The target is a bacterial nucleotidyltransferase domain protein: MEFGLKRIDLEYIIKTIEKFPEIEKAIIFGSRAKGNYKPGSDIDIAIYGEKINFDIVSKLHSNLEEKGPMPYFFDVVDVTHINHKELKEHIERVGKIIYSRIG

The starting antibody Fv, numbered sequentially along each chain, is: VH: EVQLVQSGAEVKKPGASVKVSCKASGYTFADYYIHWVRQAPGQGLEWIGGIHPGYGLTFYRRKFQGRVTMTADTSTSTVYMELSSLRSEDTAVYYCARDYEPEKFGFAYWGQGTLVTVSS VL: DVQVTQSPSSLSASVGDRVTITCRSSQSDGGYVGFTDQSWYLHKPGKAPQLLIYEASNRASGVPDRFSGSGSGTDFTLTISSLQPEDFATYYCQQSGLGHSTFGQGTKVEIK

All structures and binding outcomes here are computed rather than measured.

The first mutant is light-chain V33I + F35P, in CDR-L1, where V33 has no steady contact and F35 lies against target E2, F3, L10 and I98. Predicted affinity increases, and both substitutions are kept. P35 touches only E2, but I33 meets target I97 and I98 and forms a backbone hydrogen bond with I98, probably anchoring the loop to that strand.

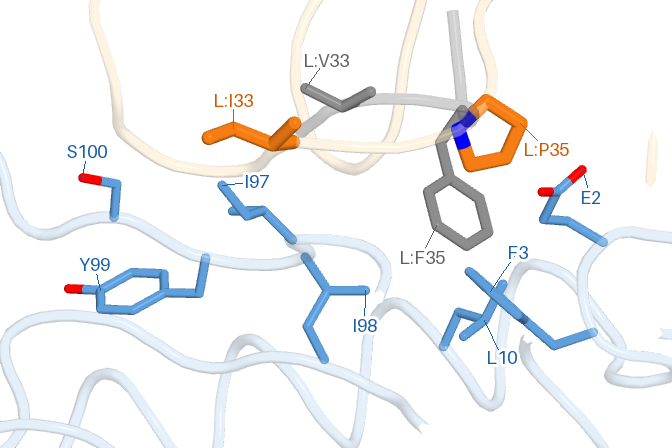
Light-chain V33I + F35P near target E2, I97 and I98, with old side chains gray, new ones orange and target residues blue. These views use one predicted model apiece and draw its polar contacts as dashes; the discussion ignores those that don't recur across predictions.

Heavy-chain H52F with light-chain I33G + P35F changes the residues touching target I8, the I97–I98 pair and E2, respectively. This mutant comes out behind the best design so far in the prediction. F52 still meets I8 and F35 reaches target M1, E2, R7 and L10, but G33 loses the strand hydrogen bond and most packing, which the added rings apparently cannot offset.

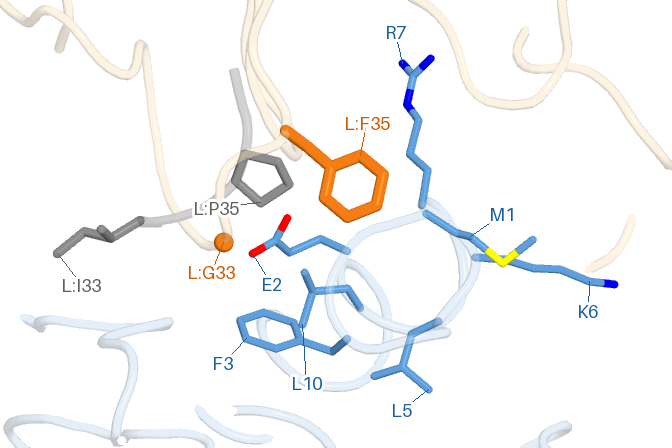
Light-chain I33G + P35F with target M1, E2, R7 and L10.

Light-chain I33L + G99Y alters the isoleucine on the strand and a CDR-L3 glycine whose backbone bonds to target E11. The modelled interface deteriorates sharply. L33 retains only target I97, Y99 rests on target I14, and both hydrogen bonds disappear. Either side chain may disturb the backbone's approach.

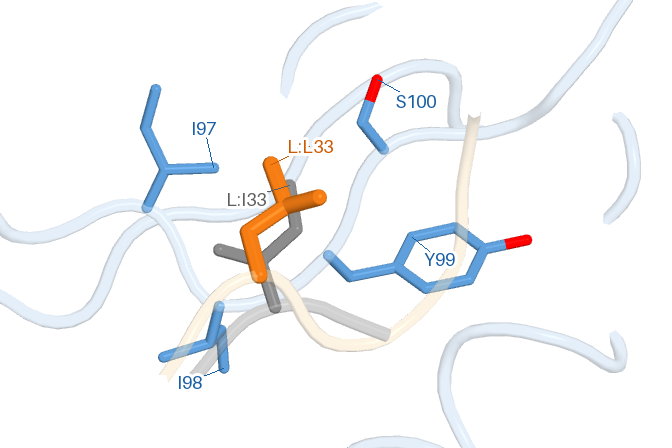
Light-chain I33L beside target I97 through S100.

In heavy-chain F105P + light-chain Y32F, the original CDR-H3 phenylalanine contacts target R7, while the tyrosine lies against target I14, E18 and Y99, hydrogen bonding to E18. The pair is predicted to stabilize the complex and is carried forward. Both new residues preserve the packing, and although the E18 bond goes, heavy-chain E103 gains one to the backbone of target I8. Proline may favor a useful loop shape, but its effect is not isolated.

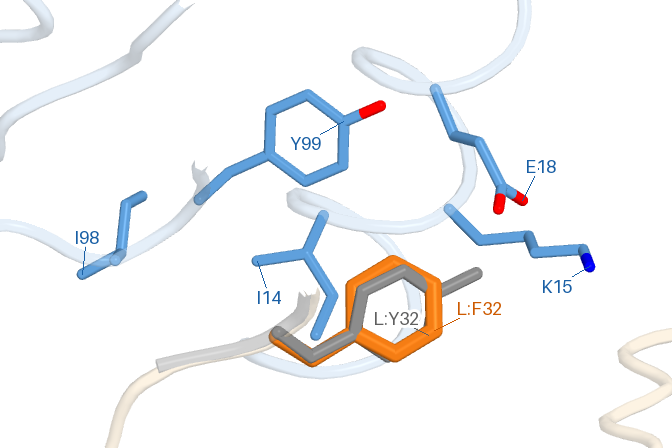
Light-chain Y32F among target I14, E18 and Y99.

Heavy-chain P105I + light-chain F32W revisits those positions, on target R7 and the I14/E18/Y99 patch. Predicted affinity decreases. I105 stays on R7, but W32 moves to target E2, F3, I97 and I98, suggesting it is too large for the patch. Heavy-chain D99 gains a salt bridge to R7, while the new I8 bond and a backbone bond between light-chain G31 and target S100 are lost.

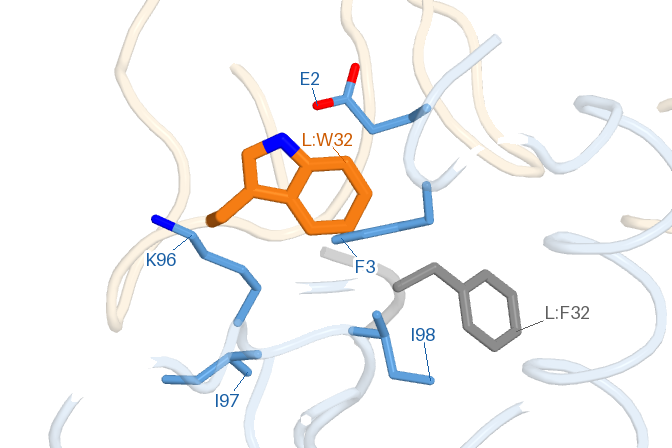
Light-chain F32W near target E2, F3 and I98, with the old binder laid onto the new pose.

Light-chain P35F + T36F replaces the proline on target E2 and a threonine that grazes target R7. The mutant is expected to be a weaker binder. F36 takes over E2, F35 finds no steady partner, and the bond to target S100 disappears. Adjacent rings may displace CDR-L1.

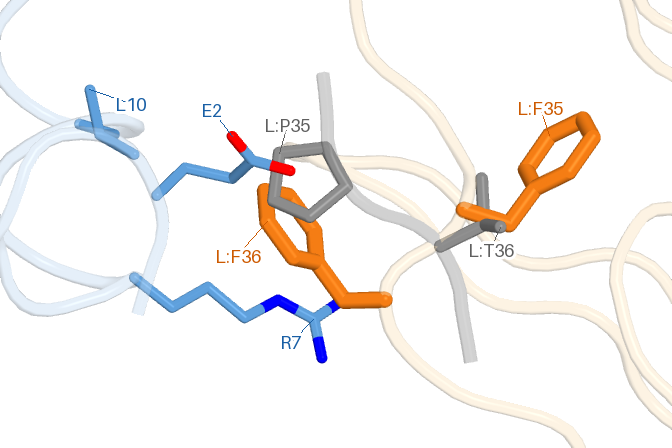
Light-chain P35F + T36F near target E2, R7 and L10, with the old binder superposed on the new pose.

Light-chain I33G + T36F combines the same change near target R7 with removal of the side chain on target I97 and I98. The modelled interface deteriorates. F36 reaches target E2 and R7, but G33 has no steady contact and the backbone bonds to target I98 and S100 vanish, suggesting the loop has slipped off the strand.

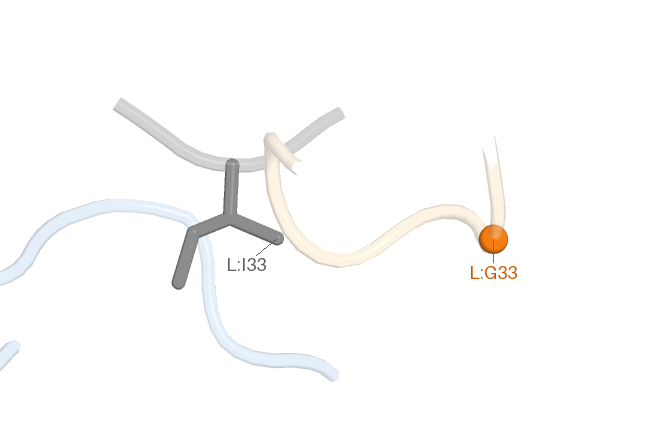
Light-chain I33G, with the old binder laid onto the new pose.

Heavy-chain L57Q + light-chain F32L changes a CDR-H2 leucine lying across target helix residues E11, Y12 and K15, and the ring on the I14/E18/Y99 patch. Predicted affinity decreases greatly. Q57 keeps only Y12 and L32 only I14, so reduced nonpolar coverage of the helix is a likely cause.

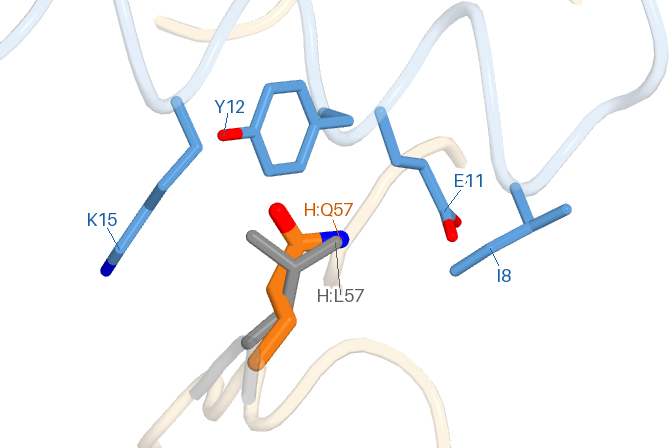
Heavy-chain L57Q with target I8, E11, Y12 and K15.

Next is heavy-chain Y55F + light-chain G31K. Y55 touches target I8, Y12 and P69 and hydrogen bonds to D9, while G31 pairs with the backbone of target S100. The mutant comes out far behind in the prediction. F55, lacking the hydroxyl, loses D9 and Y12, K31 merely brushes target I97, and light-chain F32 leaves its patch. Either the missing hydroxyl or a distorted CDR-L1 could be responsible.

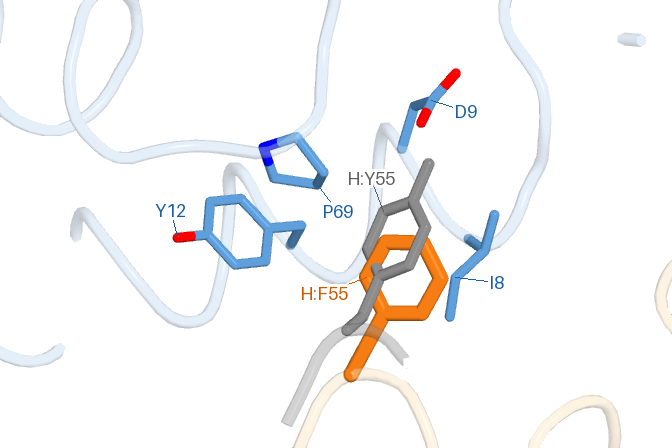
Heavy-chain Y55F with target I8, D9, Y12 and P69.

Heavy-chain E103R is combined with light-chain P35Q + L98V. E103 lies against target K6 and R7 and bonds to the backbone of R7 and I8; P35 touches target E2, and L98 covers target L10, E11 and I14. These substitutions are predicted to destabilize the complex severely. No reliable binding arrangement emerges, so contacts cannot explain the result, though arginine beside K6 and R7 could be repelled.

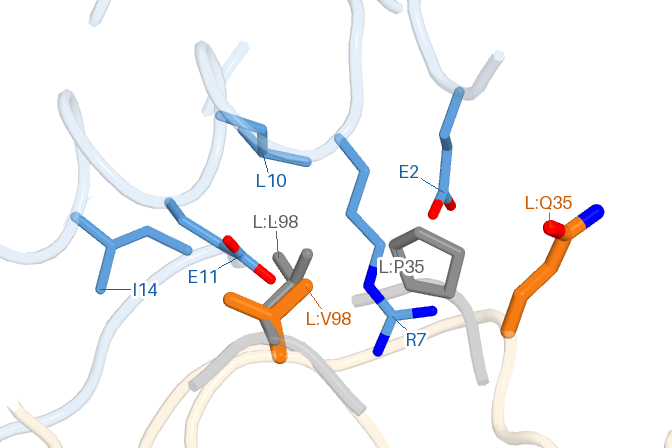
Light-chain P35Q + L98V with target E2, L10, E11 and I14.

Light-chain F32Y + L98M + H100T changes the ring on the target's I14/E18/Y99 patch, the leucine on target L10, E11 and I14, and a histidine without steady contact. The modelled interface improves, making this the best design so far. Y32 regains the E18 hydrogen bond, M98 additionally reaches target R7, and the light-chain P35 backbone bonds to R7. T100 also lacks a steady partner. Flexible methionine may follow the helix better, but the contributions cannot be separated.

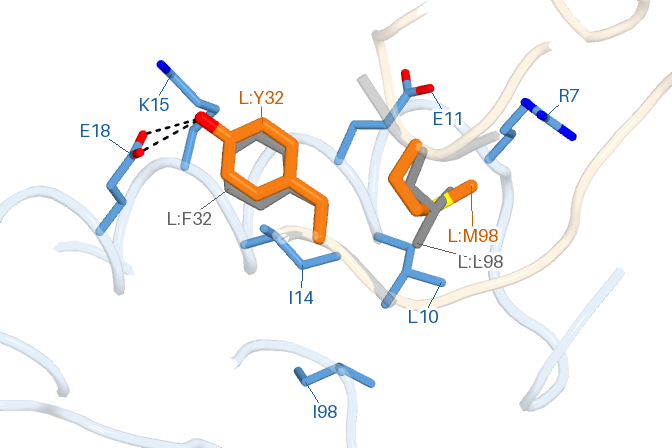
Light-chain F32Y + L98M with target R7, L10, I14 and E18.

Heavy-chain F59E + light-chain Y32V replaces one ring on target E11 and K15 and another on target I14, E18 and Y99. A much weaker binder is expected. E59 forms a salt bridge with K15 but leaves E11, and V32 reaches only I14. Charge pairing, including a new bridge from light-chain D37 to target R7, seems a poor exchange for aromatic packing.

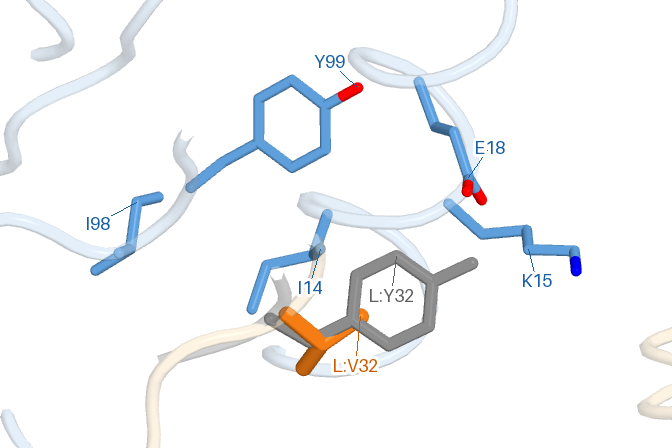
Light-chain Y32V with target I14, E18 and Y99.

Light-chain G31A + I33L alters the residues whose backbones pair with target S100 and I98. Predicted affinity decreases steeply. Both bonds are lost, A31 only grazes target I102, L33 has no steady contact, and light-chain Y32 shifts toward target E2 and I98. Strand pairing appears sensitive even to conservative substitutions.

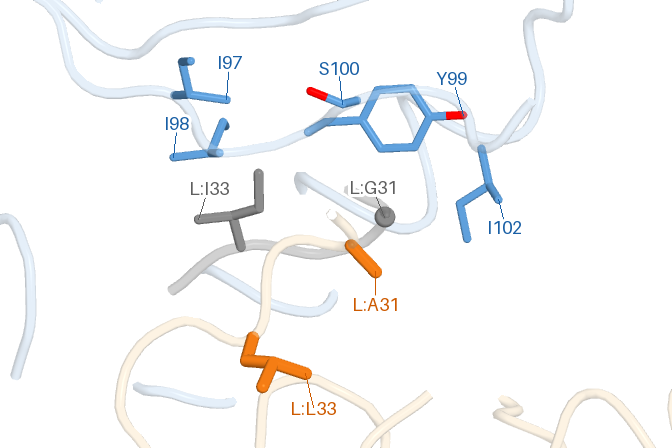
Light-chain G31A + I33L beside target I97, I98, S100 and I102.

In light-chain G30Y + G31Y + T36E, the original G30 skims target S100 and I102, G31 bonds to S100, and T36 lightly touches target R7. The modelled interface deteriorates markedly. Y30 remains peripheral, E36 has no steady partner, and Y31 takes target E18 from light-chain Y32. Both strand bonds disappear, perhaps because the loop needs glycine's conformational freedom.

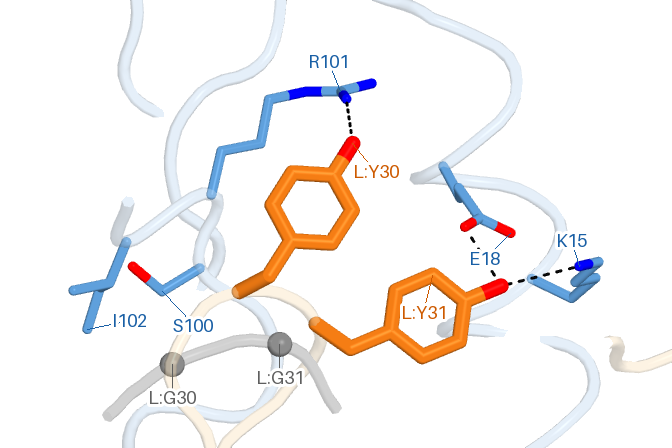
Light-chain G30Y + G31Y with target E18, S100 and I102.

Light-chain I33G + P35F + M98L changes the residues on target I97 and I98, on E2 and R7, and along the helix from R7 to I14. The prediction puts it far behind. L98 keeps methionine's contacts, but F35 holds only R7, G33 makes glancing contacts, and both strand bonds are lost. The CDR-L1 substitutions are therefore the likelier cause.

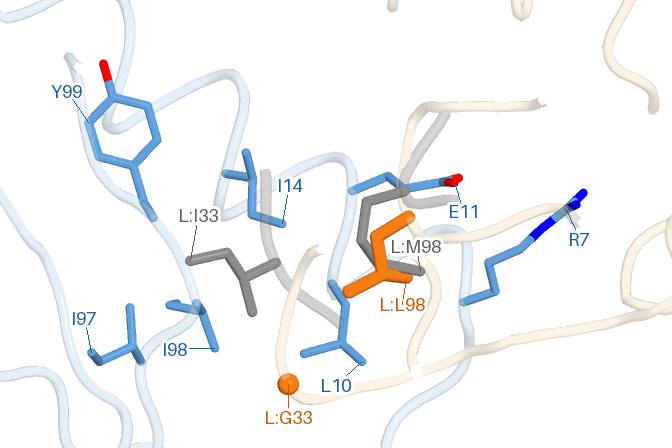
Light-chain I33G + M98L with target R7, I14, I97 and I98.

The best design overall carries heavy-chain F105P and light-chain V33I + F35P + L98M + H100T, and comes out far ahead of the start in the prediction: VH: EVQLVQSGAEVKKPGASVKVSCKASGYTFADYYIHWVRQAPGQGLEWIGGIHPGYGLTFYRRKFQGRVTMTADTSTSTVYMELSSLRSEDTAVYYCARDYEPEKPGFAYWGQGTLVTVSS VL: DVQVTQSPSSLSASVGDRVTITCRSSQSDGGYIGPTDQSWYLHKPGKAPQLLIYEASNRASGVPDRFSGSGSGTDFTLTISSLQPEDFATYYCQQSGMGTSTFGQGTKVEIK

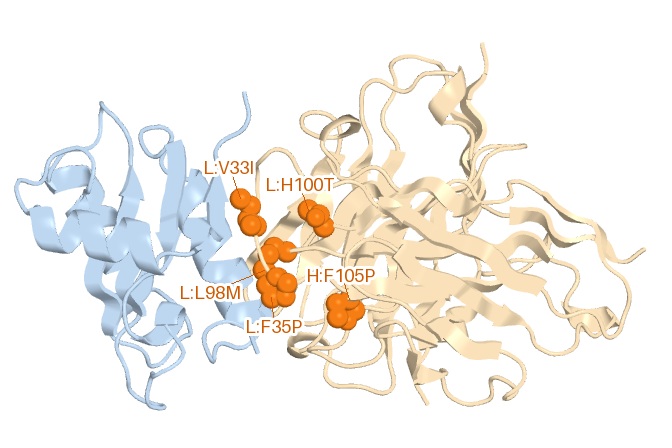
The final complex, with the target pale blue, the binder pale orange and side chains that differ from the start as orange spheres.

The predictions favor a binder that covers the target's R7–E18 helix while pairing with its I97–S100 strand. At the strand, they favor light-chain glycine at 31 and isoleucine at 33, with proline nearby at 35. Light-chain 32 bridges helix and strand best as tyrosine or phenylalanine. Along the helix, the preferred set is light-chain methionine or leucine at 98 and glycine at 99, with heavy-chain hydrogen-bonding tyrosines at 33 and 55, nonpolar L57 and F59, acidic E103 and compact P105.

The predictions disfavor added bulk at those glycines, leucine or glycine at light-chain 33, tryptophan or smaller aliphatic residues at light-chain 32, polar replacements at heavy-chain 57 and 59, and positive charge at heavy-chain 103. Because every mutant combines substitutions, each single-position preference remains an inference.